Scientist: The target is RemB, an extracellular matrix regulator from Bacillaceae, and the binder is an antibody Fv.

Target sequence: MLIDIGEGIIIRKCDMIFILDKQVYQSSFVYNQHDRELNDILKQTKSVVITNNGVYYSALAPQTIKKRAYGL

Starting design: VH: QVQLVQSGPEVKKPGASVKVSCKASGYSFTKHTISWVRQAPGQGLEWLGWIYAGSGGTNYAQKFQGRVTMTTDTSTSTASMELRSLRSDDTAVYYCARFPSLYDLSPGSSDDAREYPWGQGTLVTVSS VL: DIQMTQSPVSLSASVGDRVTITCRASQSIYIFLNWYQQKPGRAPKLLIYYTFFRATGGPSRFSGRGSETEFSLTISSLQPEDFATYYCQQSGTQRPTFGQGTKLEIK

Computed backbone of the complex, before any changes:
Amino acid sequence: MLIDIGEGIIIRKCDMIFILDKQVYQSSFVYNQHDRELNDILKQTKSVVITNNGVYYSALAPQTIKKRAYGL
Amino acid sequence: QVQLVQSGPEVKKPGASVKVSCKASGYSFTKHTISWVRQAPGQGLEWLGWIYAGSGGTNYAQKFQGRVTMTTDTSTSTASMELRSLRSDDTAVYYCARFPSLYDLSPGSSDDAREYPWGQGTLVTVSS
Amino acid sequence: DIQMTQSPVSLSASVGDRVTITCRASQSIYIFLNWYQQKPGRAPKLLIYYTFFRATGGPSRFSGRGSETEFSLTISSLQPEDFATYYCQQSGTQRPTFGQGTKLEIK
């Protein structure tokens, strides 16, 4: 159904593809360390949530989001 | 429409330098990176580095560190790659390209066009 | 740098066949794998990015799957315009690398 990933961001479970730890994201090519706007967003980020509709930055840890999505 | 158009072919001698340019259109140039990739005759693809037009920040492949310089000119939306101390094994087609970025998919992103084209390629021939 | 190994290096197939090309990473790249198609004399064209997402204008017969170190590209029904060389490319580190390519020839 719907999952609250913090900061008023609500996503549908069926749209969720992958949940990344921020540090994994920051080690990848897709991380632009020179982008000031992105790095401001990442200061409070613990998870990068990849969905069919877009990518969201969440202050919740990956395990917290997984627990909300899968009920463990 | 997002497009990348490159400068024409170059013939160089060993030890010289070459500069390949790449003019971008159809998107917010300063919000994205440009990658450079080469392909030697009959060979696969090899990444050289990227430049972020917003700051001029670069990231070079280790193999090319010290020999490559990437720059941008935001007034003309043009990225350039200079390869120095050319050798015969630098003979290749050089491409500029937009690679996929997760930030392009962010809801607050200013770039709604999620196109990742490559330039047409620039043949650089290095021969004595 | 992460080594990307494609299999097979070449193959021949008939129009209408289901074709699968594989790509193995030397270490985990999570889902950060892209697929490109390149025809002779042309620039590569992005088909699939981040394992699952079709690029704009990409035919629906192309699909990707995998994660971590094992990935595949499947063409569900091969068309005459699909003969090309296919490259996988990882973006799971700050220094992307390409597989050696798979040449697909149509009988």
């Amino acid at each position: 159904m719907l999952i609250d990933i913090g900061e008023g961001i609500i996503i549908r479970k069926c749209d969720m593809i992958f949940i990344l730890d921020k540090q994994v994201y920051q080690s990848s090519f897709v991380y632009n360390q020179h982008d000031r706007e992105l790095n401001d967003i990442l200061k409070q980020t613990k998870s990068v949530v990849i969905t069919n509709n877009g990518v969201y930055y969440s202050a919740l840890a990956p395990q917290t989001i997984k627990k909300r999505a899968y009920g463990l | 429409q997002v497009q990348l158009v490159q400068s024409g072919p170059e013939v160089k001698k060993p030890g010289a330098s070459v500069k390949v340019s790449c003019k971008a259109s159809g998107y917010s140039f300063t919000k994205h990176t440009i990658s450079w990739v080469r392909q030697a005759p009959g060979q696969g693809l090899e990444w050289l580095g990227w430049i972020y037009a917003g700051s001029g920040g670069t990231n070079y492949a280790q193999k090319f560190q010290g020999r490559v310089t990437m720059t941008t000119d935001t007034s003309t939306s043009t990225a350039s790659m200079e390869l120095r101390s050319l050798r015969s094994d630098d003979t290749a087609v050089y491409y500029c390209a937009r690679f996929p970025s997760l930030y392009d998919l962010s809801p607050g992103s200013s770039d709604d066009a999620r196109e990742y084209p490559w330039g047409q390629g620039t043949l650089v021939t290095v021969s004595s | 740098d992460i080594q990307m190994t494609q299999s097979p290096v070449s193959l021949s197939a008939s129009v209408g066949d289901r074709v699968t090309i594989t790509c193995r990473a030397s270490q985990s790249i999570y889902i950060f794998l892209n697929w490109y198609q390149q025809k002779p004399g042309r620039a590569p064209k992005l088909l699939i990015y981040y394992t699952f997402f079709r690029a704009t204008g990409g035919p629906s017969r192309f699909s990707g799957r995998g994660s971590e170190t094992e990935f595949s590209l499947t063409i569900s029904s091969l068309q005459p315009e699909d003969f090309a060389t296919y490259y996988c490319q990882q973006s799971g580190t700050q220094r992307p690398t390409f597989g050696q390519g798979t040449k697909l020839e149509i009988k």

How does this design sit on the target?

Colleague: All the structures and binding effects here are computed, not measured. Numbering is sequential along each chain rather than by an antibody scheme. H: and L: mark the binder's heavy and light chains, and unprefixed residues belong to RemB.

The antibody gathers around a target loop running from Ser28 to Asp35. H:Trp47, H:Trp50, H:Phe99, L:Ser91 and L:Pro96 surround Phe29, while CDR-L3 hydrogen-bonds to its backbone. CDR-H2 covers the loop's polar stretch near His34. CDR-H3 reaches Leu38 in a helix and the strand from Val55 to Tyr57, and CDR-L1 and CDR-L2 cover a hydrophobic patch that includes Ile17, Phe18 and Ile50.

Scientist: What happens on mutating H:leucine 102 to glycine, in CDR-H3?

Colleague: Predicted binding is about the same, so the starting design remains the parent sequence, the one each variant is built on and compared with. Leucine lies against Tyr25, Val30 and Ile50. Glycine gives that up and forms a backbone hydrogen bond with Val30, while the bonds from H:Leu105 to Val55 and H:Ser106 to Tyr57 disappear. The contacts don't explain why these losses cost so little.

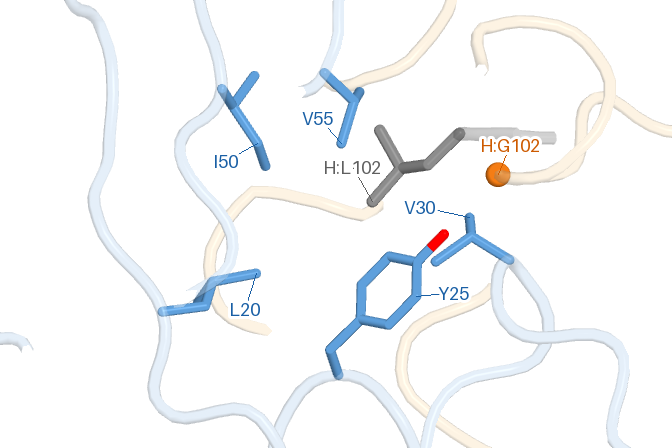
H:leucine 102 to glycine near Tyr25, Val30 and Ile50, with the old side chain gray, the new one orange and target residues blue. These views use one predicted model apiece and draw its polar contacts as dashes; the description keeps to bonds found in a majority of the models.

Scientist: And L:phenylalanine 53 to proline, in CDR-L2?

Colleague: That is predicted to weaken binding. The phenyl ring rests on Ile17 and Ile50, whereas proline cannot be placed reliably. Lost hydrophobic cover or a constrained backbone could be responsible, though the structure is too uncertain to say.

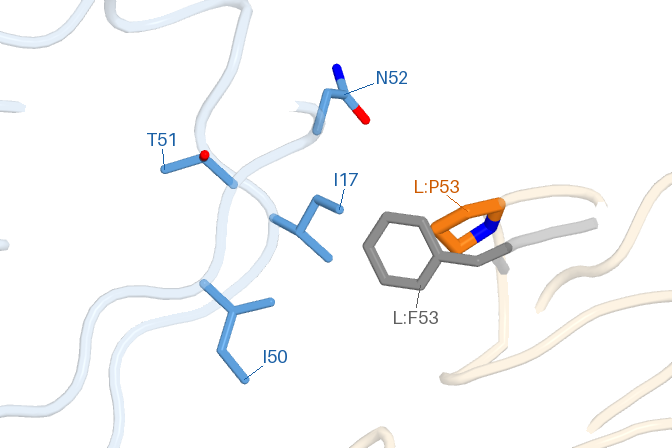
L:phenylalanine 53 to proline, beside Ile17 and Ile50.

Scientist: What about L:serine 91 to threonine, in CDR-L3?

Colleague: The modelled interface holds steady. Both residues touch Phe29 and share a backbone hydrogen bond with it. That bond doesn't involve the side chain, and the extra methyl group seems tolerated without adding anything.

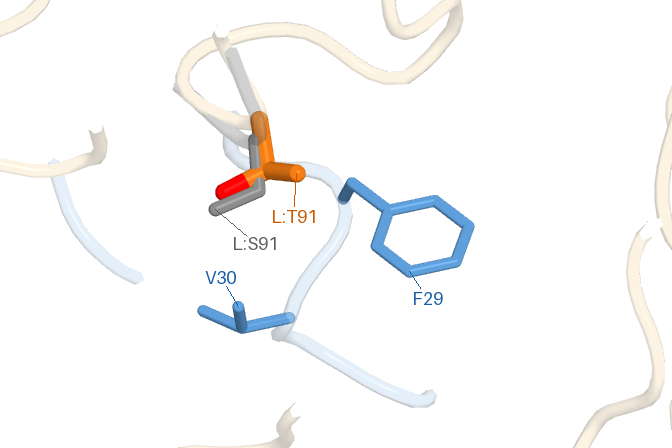
L:serine 91 to threonine, with Phe29 and Val30.

Scientist: How does H:threonine 58 to phenylalanine fare in CDR-H2?

Colleague: It is predicted to bind about as well as the parent sequence. Threonine only grazes His34, and phenylalanine finds no lasting contact, so the larger hydrophobic surface apparently goes unused.

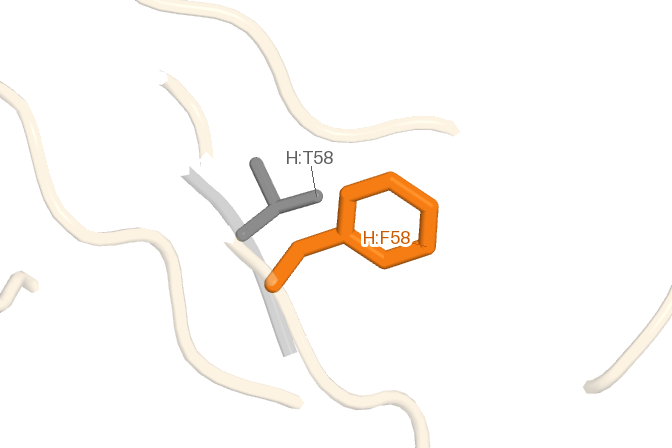
H:threonine 58 to phenylalanine, with no target residue near enough to show.

Scientist: And its neighbour, H:glycine 57 to aspartate?

Colleague: Predicted binding hardly moves. Glycine scarcely reaches His34, while aspartate sits against it and forms a hydrogen bond. H:Tyr52 also gains a bond to Asn32. The cost of stripping water from a carboxylate may cancel these gains, and the mutation is not kept.

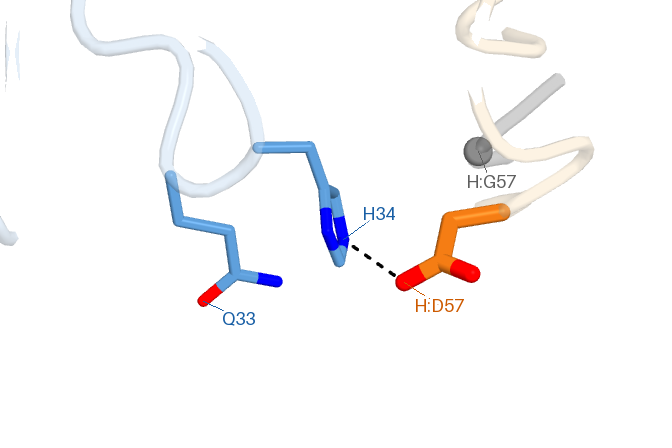
H:glycine 57 to aspartate, near Gln33 and His34.

Scientist: What does H:serine 101 to arginine do in CDR-H3?

Colleague: It is predicted to strengthen binding, and this variant becomes the parent sequence. Serine only brushes Val30. The long, positively charged arginine reaches Asp35 and forms a salt bridge, which probably accounts for the gain at a position that had little contact to lose.

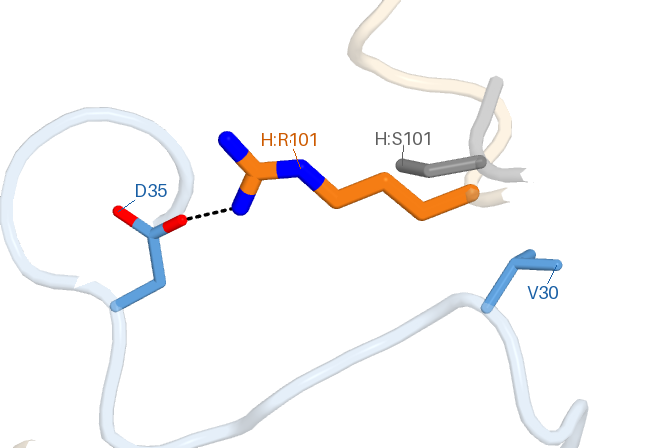
H:serine 101 to arginine, with Val30 and Asp35.

Scientist: How about L:phenylalanine 52 to glutamine, in CDR-L2?

Colleague: Binding is expected to stay level, so phenylalanine remains. Either side chain lies against Ile17. Glutamine's methylene groups may supply enough surface, suggesting that this contact doesn't require a ring.

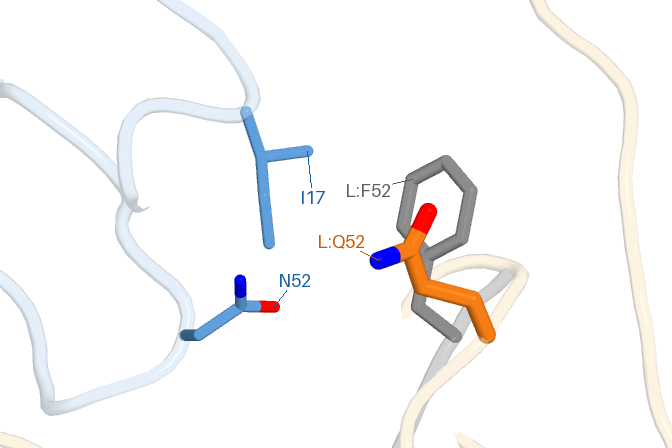
L:phenylalanine 52 to glutamine, near Ile17 and Asn52.

Scientist: And L:proline 96 to leucine, in CDR-L3?

Colleague: The modelled interface is neither better nor worse. Leucine takes over proline's contact with Phe29, one nonpolar side chain apparently serving as well as the other.

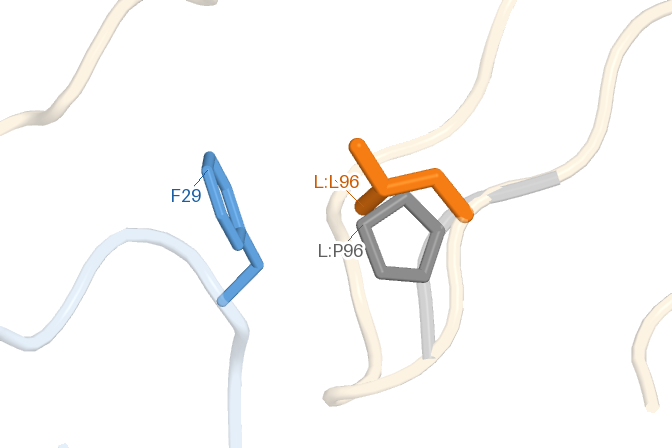
L:proline 96 to leucine, beside Phe29.

Scientist: What comes of L:isoleucine 31 to threonine, in CDR-L1?

Colleague: This variant is predicted to bind worse. Isoleucine spans Phe18 and Ile50 on the target's strands, but threonine reaches only Phe18. Both branch near the backbone, yet threonine is shorter and carries a hydroxyl, which likely makes it a poorer cover for this hydrophobic patch.

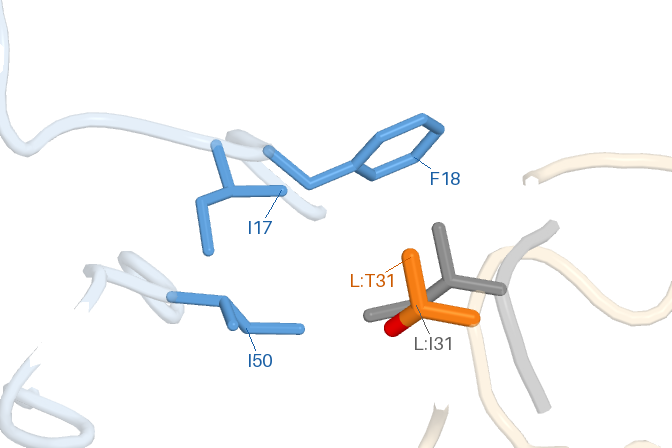
L:isoleucine 31 to threonine, with Ile17, Phe18 and Ile50.

Scientist: What about H:tyrosine 103 to arginine, in CDR-H3?

Colleague: It is predicted to bind far better, and it joins H:Arg101 in the parent sequence. Tyrosine hydrogen-bonds to Glu37 and leans on Leu38, Ile41 and Tyr57. Of those three, arginine keeps only Leu38, but it forms salt bridges with both Asp35 and Glu37. Matching this acidic pair, where the loop leads into a helix, seems worth more than the ring's packing.

The neighbours also adjust, which may contribute. H:Arg101 gives up its salt bridge with Asp35 and bonds to the backbone of Phe29. H:Trp47 gains contact with Phe29 and H:Trp50 with Gln33, while L:Phe32 loses Ser28.

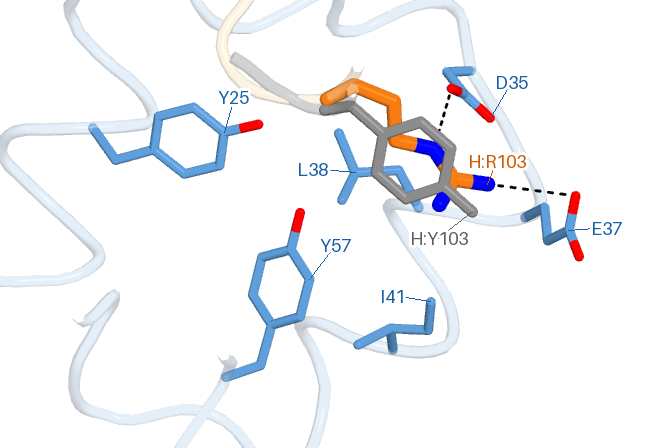
H:tyrosine 103 to arginine, among Asp35, Glu37, Leu38, Ile41 and Tyr57.

Scientist: And L:threonine 93 to valine, in CDR-L3?

Colleague: The modelled interface deteriorates sharply. Threonine shares a backbone hydrogen bond with Phe29, whereas valine merely skims Ser27, Ser28 and Phe29. L:Gly92 picks up a backbone bond to Phe29, H:Asn59 touches that residue, and H:Tyr52 bonds to Asn32. However, H:Trp50 loses Gln33 and His34, and H:Tyr52 loses His34 too.

Valine has nearly threonine's shape, with a methyl replacing the hydroxyl. Since the lost bond belongs to the backbone, the effect is probably indirect, perhaps a shift in how the target loop sits between the chains.

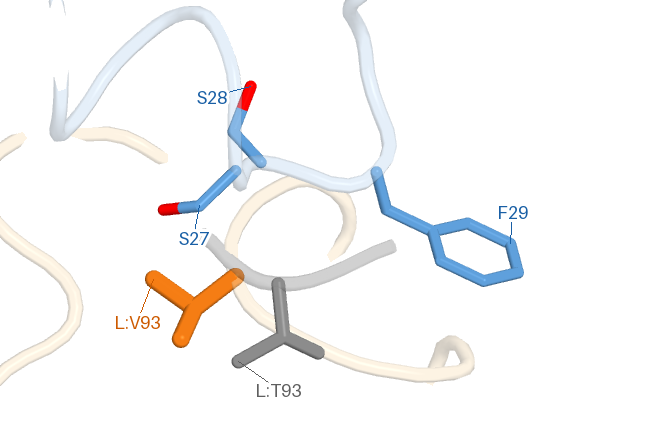
L:threonine 93 to valine, alongside Ser27, Ser28 and Phe29.

Scientist: How does H:tyrosine 52 to histidine do in CDR-H2?

Colleague: Predicted binding is essentially unchanged, and tyrosine stays. The smaller ring keeps the contact with His34 but drops Asn32. H:Trp47 loses Phe29 and H:Trp50 loses Gln33, while H:Ser55 now touches and hydrogen-bonds to His34, plausibly balancing the losses.

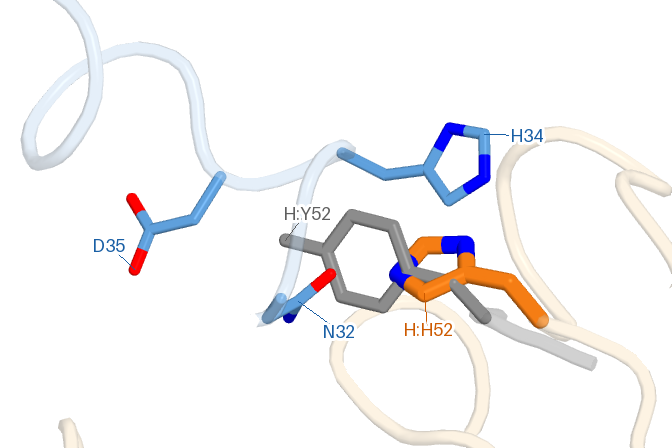
H:tyrosine 52 to histidine, with Asn32, His34 and Asp35.

Scientist: What happens with H:phenylalanine 99 to asparagine, in CDR-H3?

Colleague: The mutation is predicted to weaken binding. Both residues touch Phe29, but a small polar amide is probably a poorer partner for it than another aromatic ring. H:Arg101 also loses its packing and hydrogen bond with Phe29, and H:Trp50 loses Gln33. New contacts with Ser28 from L:Phe32 and L:Gln94 apparently don't compensate.

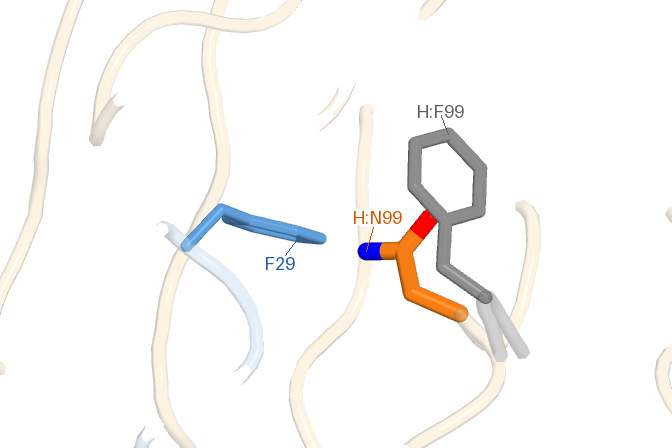
H:phenylalanine 99 to asparagine, beside Phe29.

Scientist: And H:serine 106 to isoleucine, further along that loop?

Colleague: It is predicted to bind worse. Serine hydrogen-bonds to Tyr57, while isoleucine can only rest against it. H:Arg103 adds packing with Asp35 and H:Pro107 with Gly54, and H:Trp50 loses Gln33. The result suggests that nonpolar contact is no substitute for the hydrogen bond here.

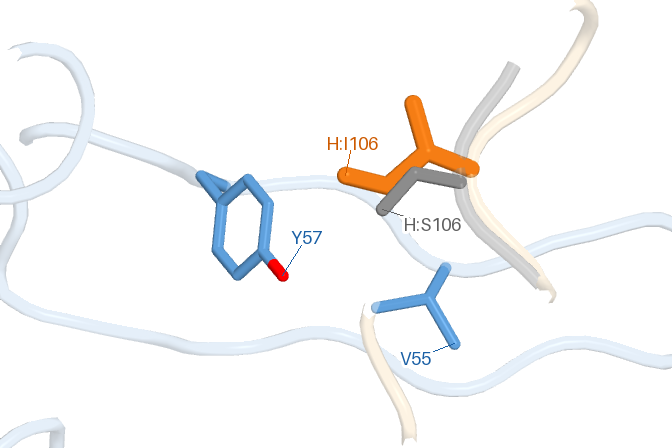
H:serine 106 to isoleucine, near Val55 and Tyr57.

Scientist: What about H:arginine 103 to tryptophan?

Colleague: That is predicted to weaken binding greatly. Tryptophan spreads over Glu37, Leu38, Ile41 and Tyr57, much as tyrosine does, but both salt bridges vanish. So do the bond from H:Arg101 to Phe29 and the contacts of H:Trp47 with Phe29 and H:Trp50 with Gln33. New bonds from H:Ser55 to His34 and L:Gln94 to Ser28 don't rescue it. With both aromatics well behind arginine, charge seems to matter more here than bulk.

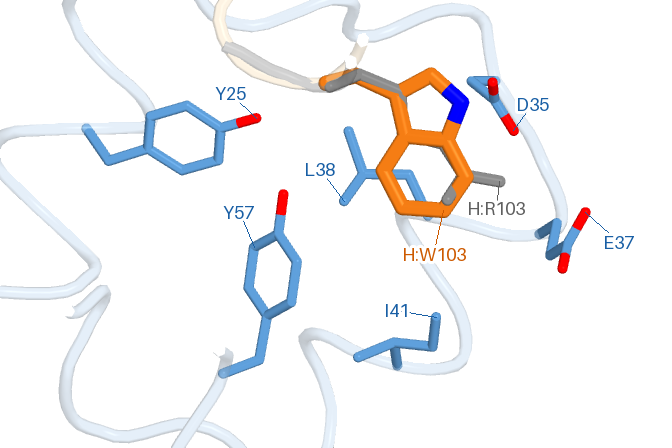
H:arginine 103 to tryptophan, among Asp35, Glu37, Leu38, Ile41 and Tyr57.

Scientist: And H:serine 106 to glutamate?

Colleague: The modelled interface improves, and the mutation enters the parent sequence. Glutamate hydrogen-bonds to Tyr57 like serine and lies against it like isoleucine. Doing both probably explains its advantage, with the carboxylate accepting the bond and the longer side chain supplying surface. Elsewhere, H:Trp50 gains contact with Asn32, the backbone of H:Thr58 bonds to His34, and H:Arg103 adds packing with Asp35.

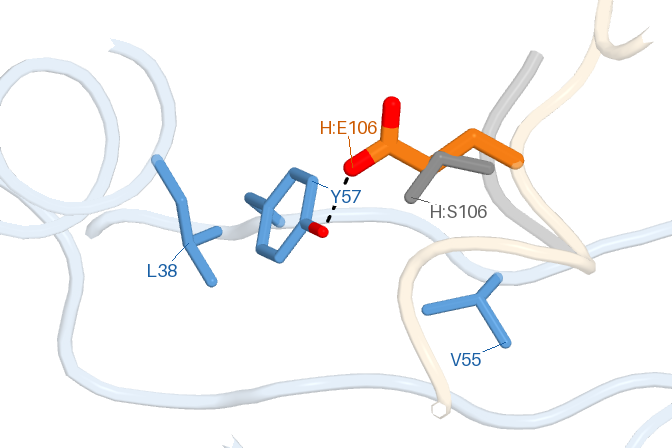
H:serine 106 to glutamate, with Leu38, Val55 and Tyr57.

Scientist: Which design comes out best overall?

Colleague: The one carrying H:serine 101 to arginine, H:tyrosine 103 to arginine and H:serine 106 to glutamate, all in CDR-H3. It is predicted to bind far better than the starting design, and its interface is modelled with confidence.

Final design: VH: QVQLVQSGPEVKKPGASVKVSCKASGYSFTKHTISWVRQAPGQGLEWLGWIYAGSGGTNYAQKFQGRVTMTTDTSTSTASMELRSLRSDDTAVYYCARFPRLRDLEPGSSDDAREYPWGQGTLVTVSS VL: DIQMTQSPVSLSASVGDRVTITCRASQSIYIFLNWYQQKPGRAPKLLIYYTFFRATGGPSRFSGRGSETEFSLTISSLQPEDFATYYCQQSGTQRPTFGQGTKLEIK

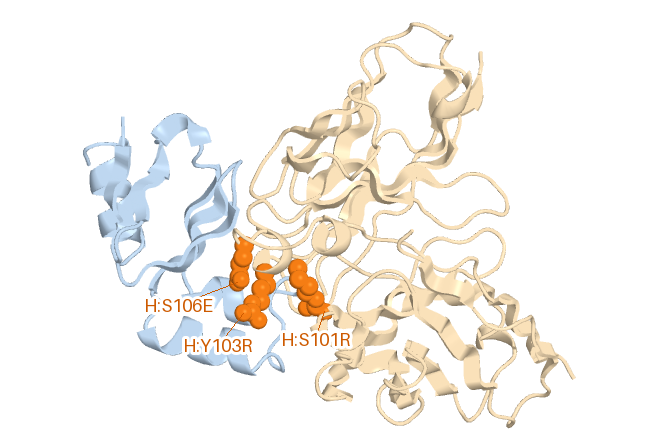
The whole final complex, with RemB pale blue, the binder pale orange and side chains that differ from the start as orange spheres.

Scientist: So what does this target want from a binder?

Colleague: The predictions favor hydrophobic cover combined with well-placed charged side chains in CDR-H3. The clearest preference is for H:Arg103 facing Asp35 and Glu37. They also favor H:Arg101, which ends up bonding to the backbone of Phe29 and Tyr31, and a side chain such as H:Glu106 that both touches and hydrogen-bonds to Tyr57.

Around Phe29, they favor the aromatic H:Phe99, along with L:Thr93 and its backbone bond. Over Ile17, Phe18 and Ile50, they favor substantial nonpolar residues such as L:Ile31 and L:Phe53.

They argue against an aromatic in place of H:Arg103, valine for L:Thr93, isoleucine for H:Glu106, proline for L:Phe53, and small polar replacements for H:Phe99 or L:Ile31. Extra contacts near His34 need not bring a predicted gain, so a new contact is best judged by how well its chemistry fits and by what it displaces.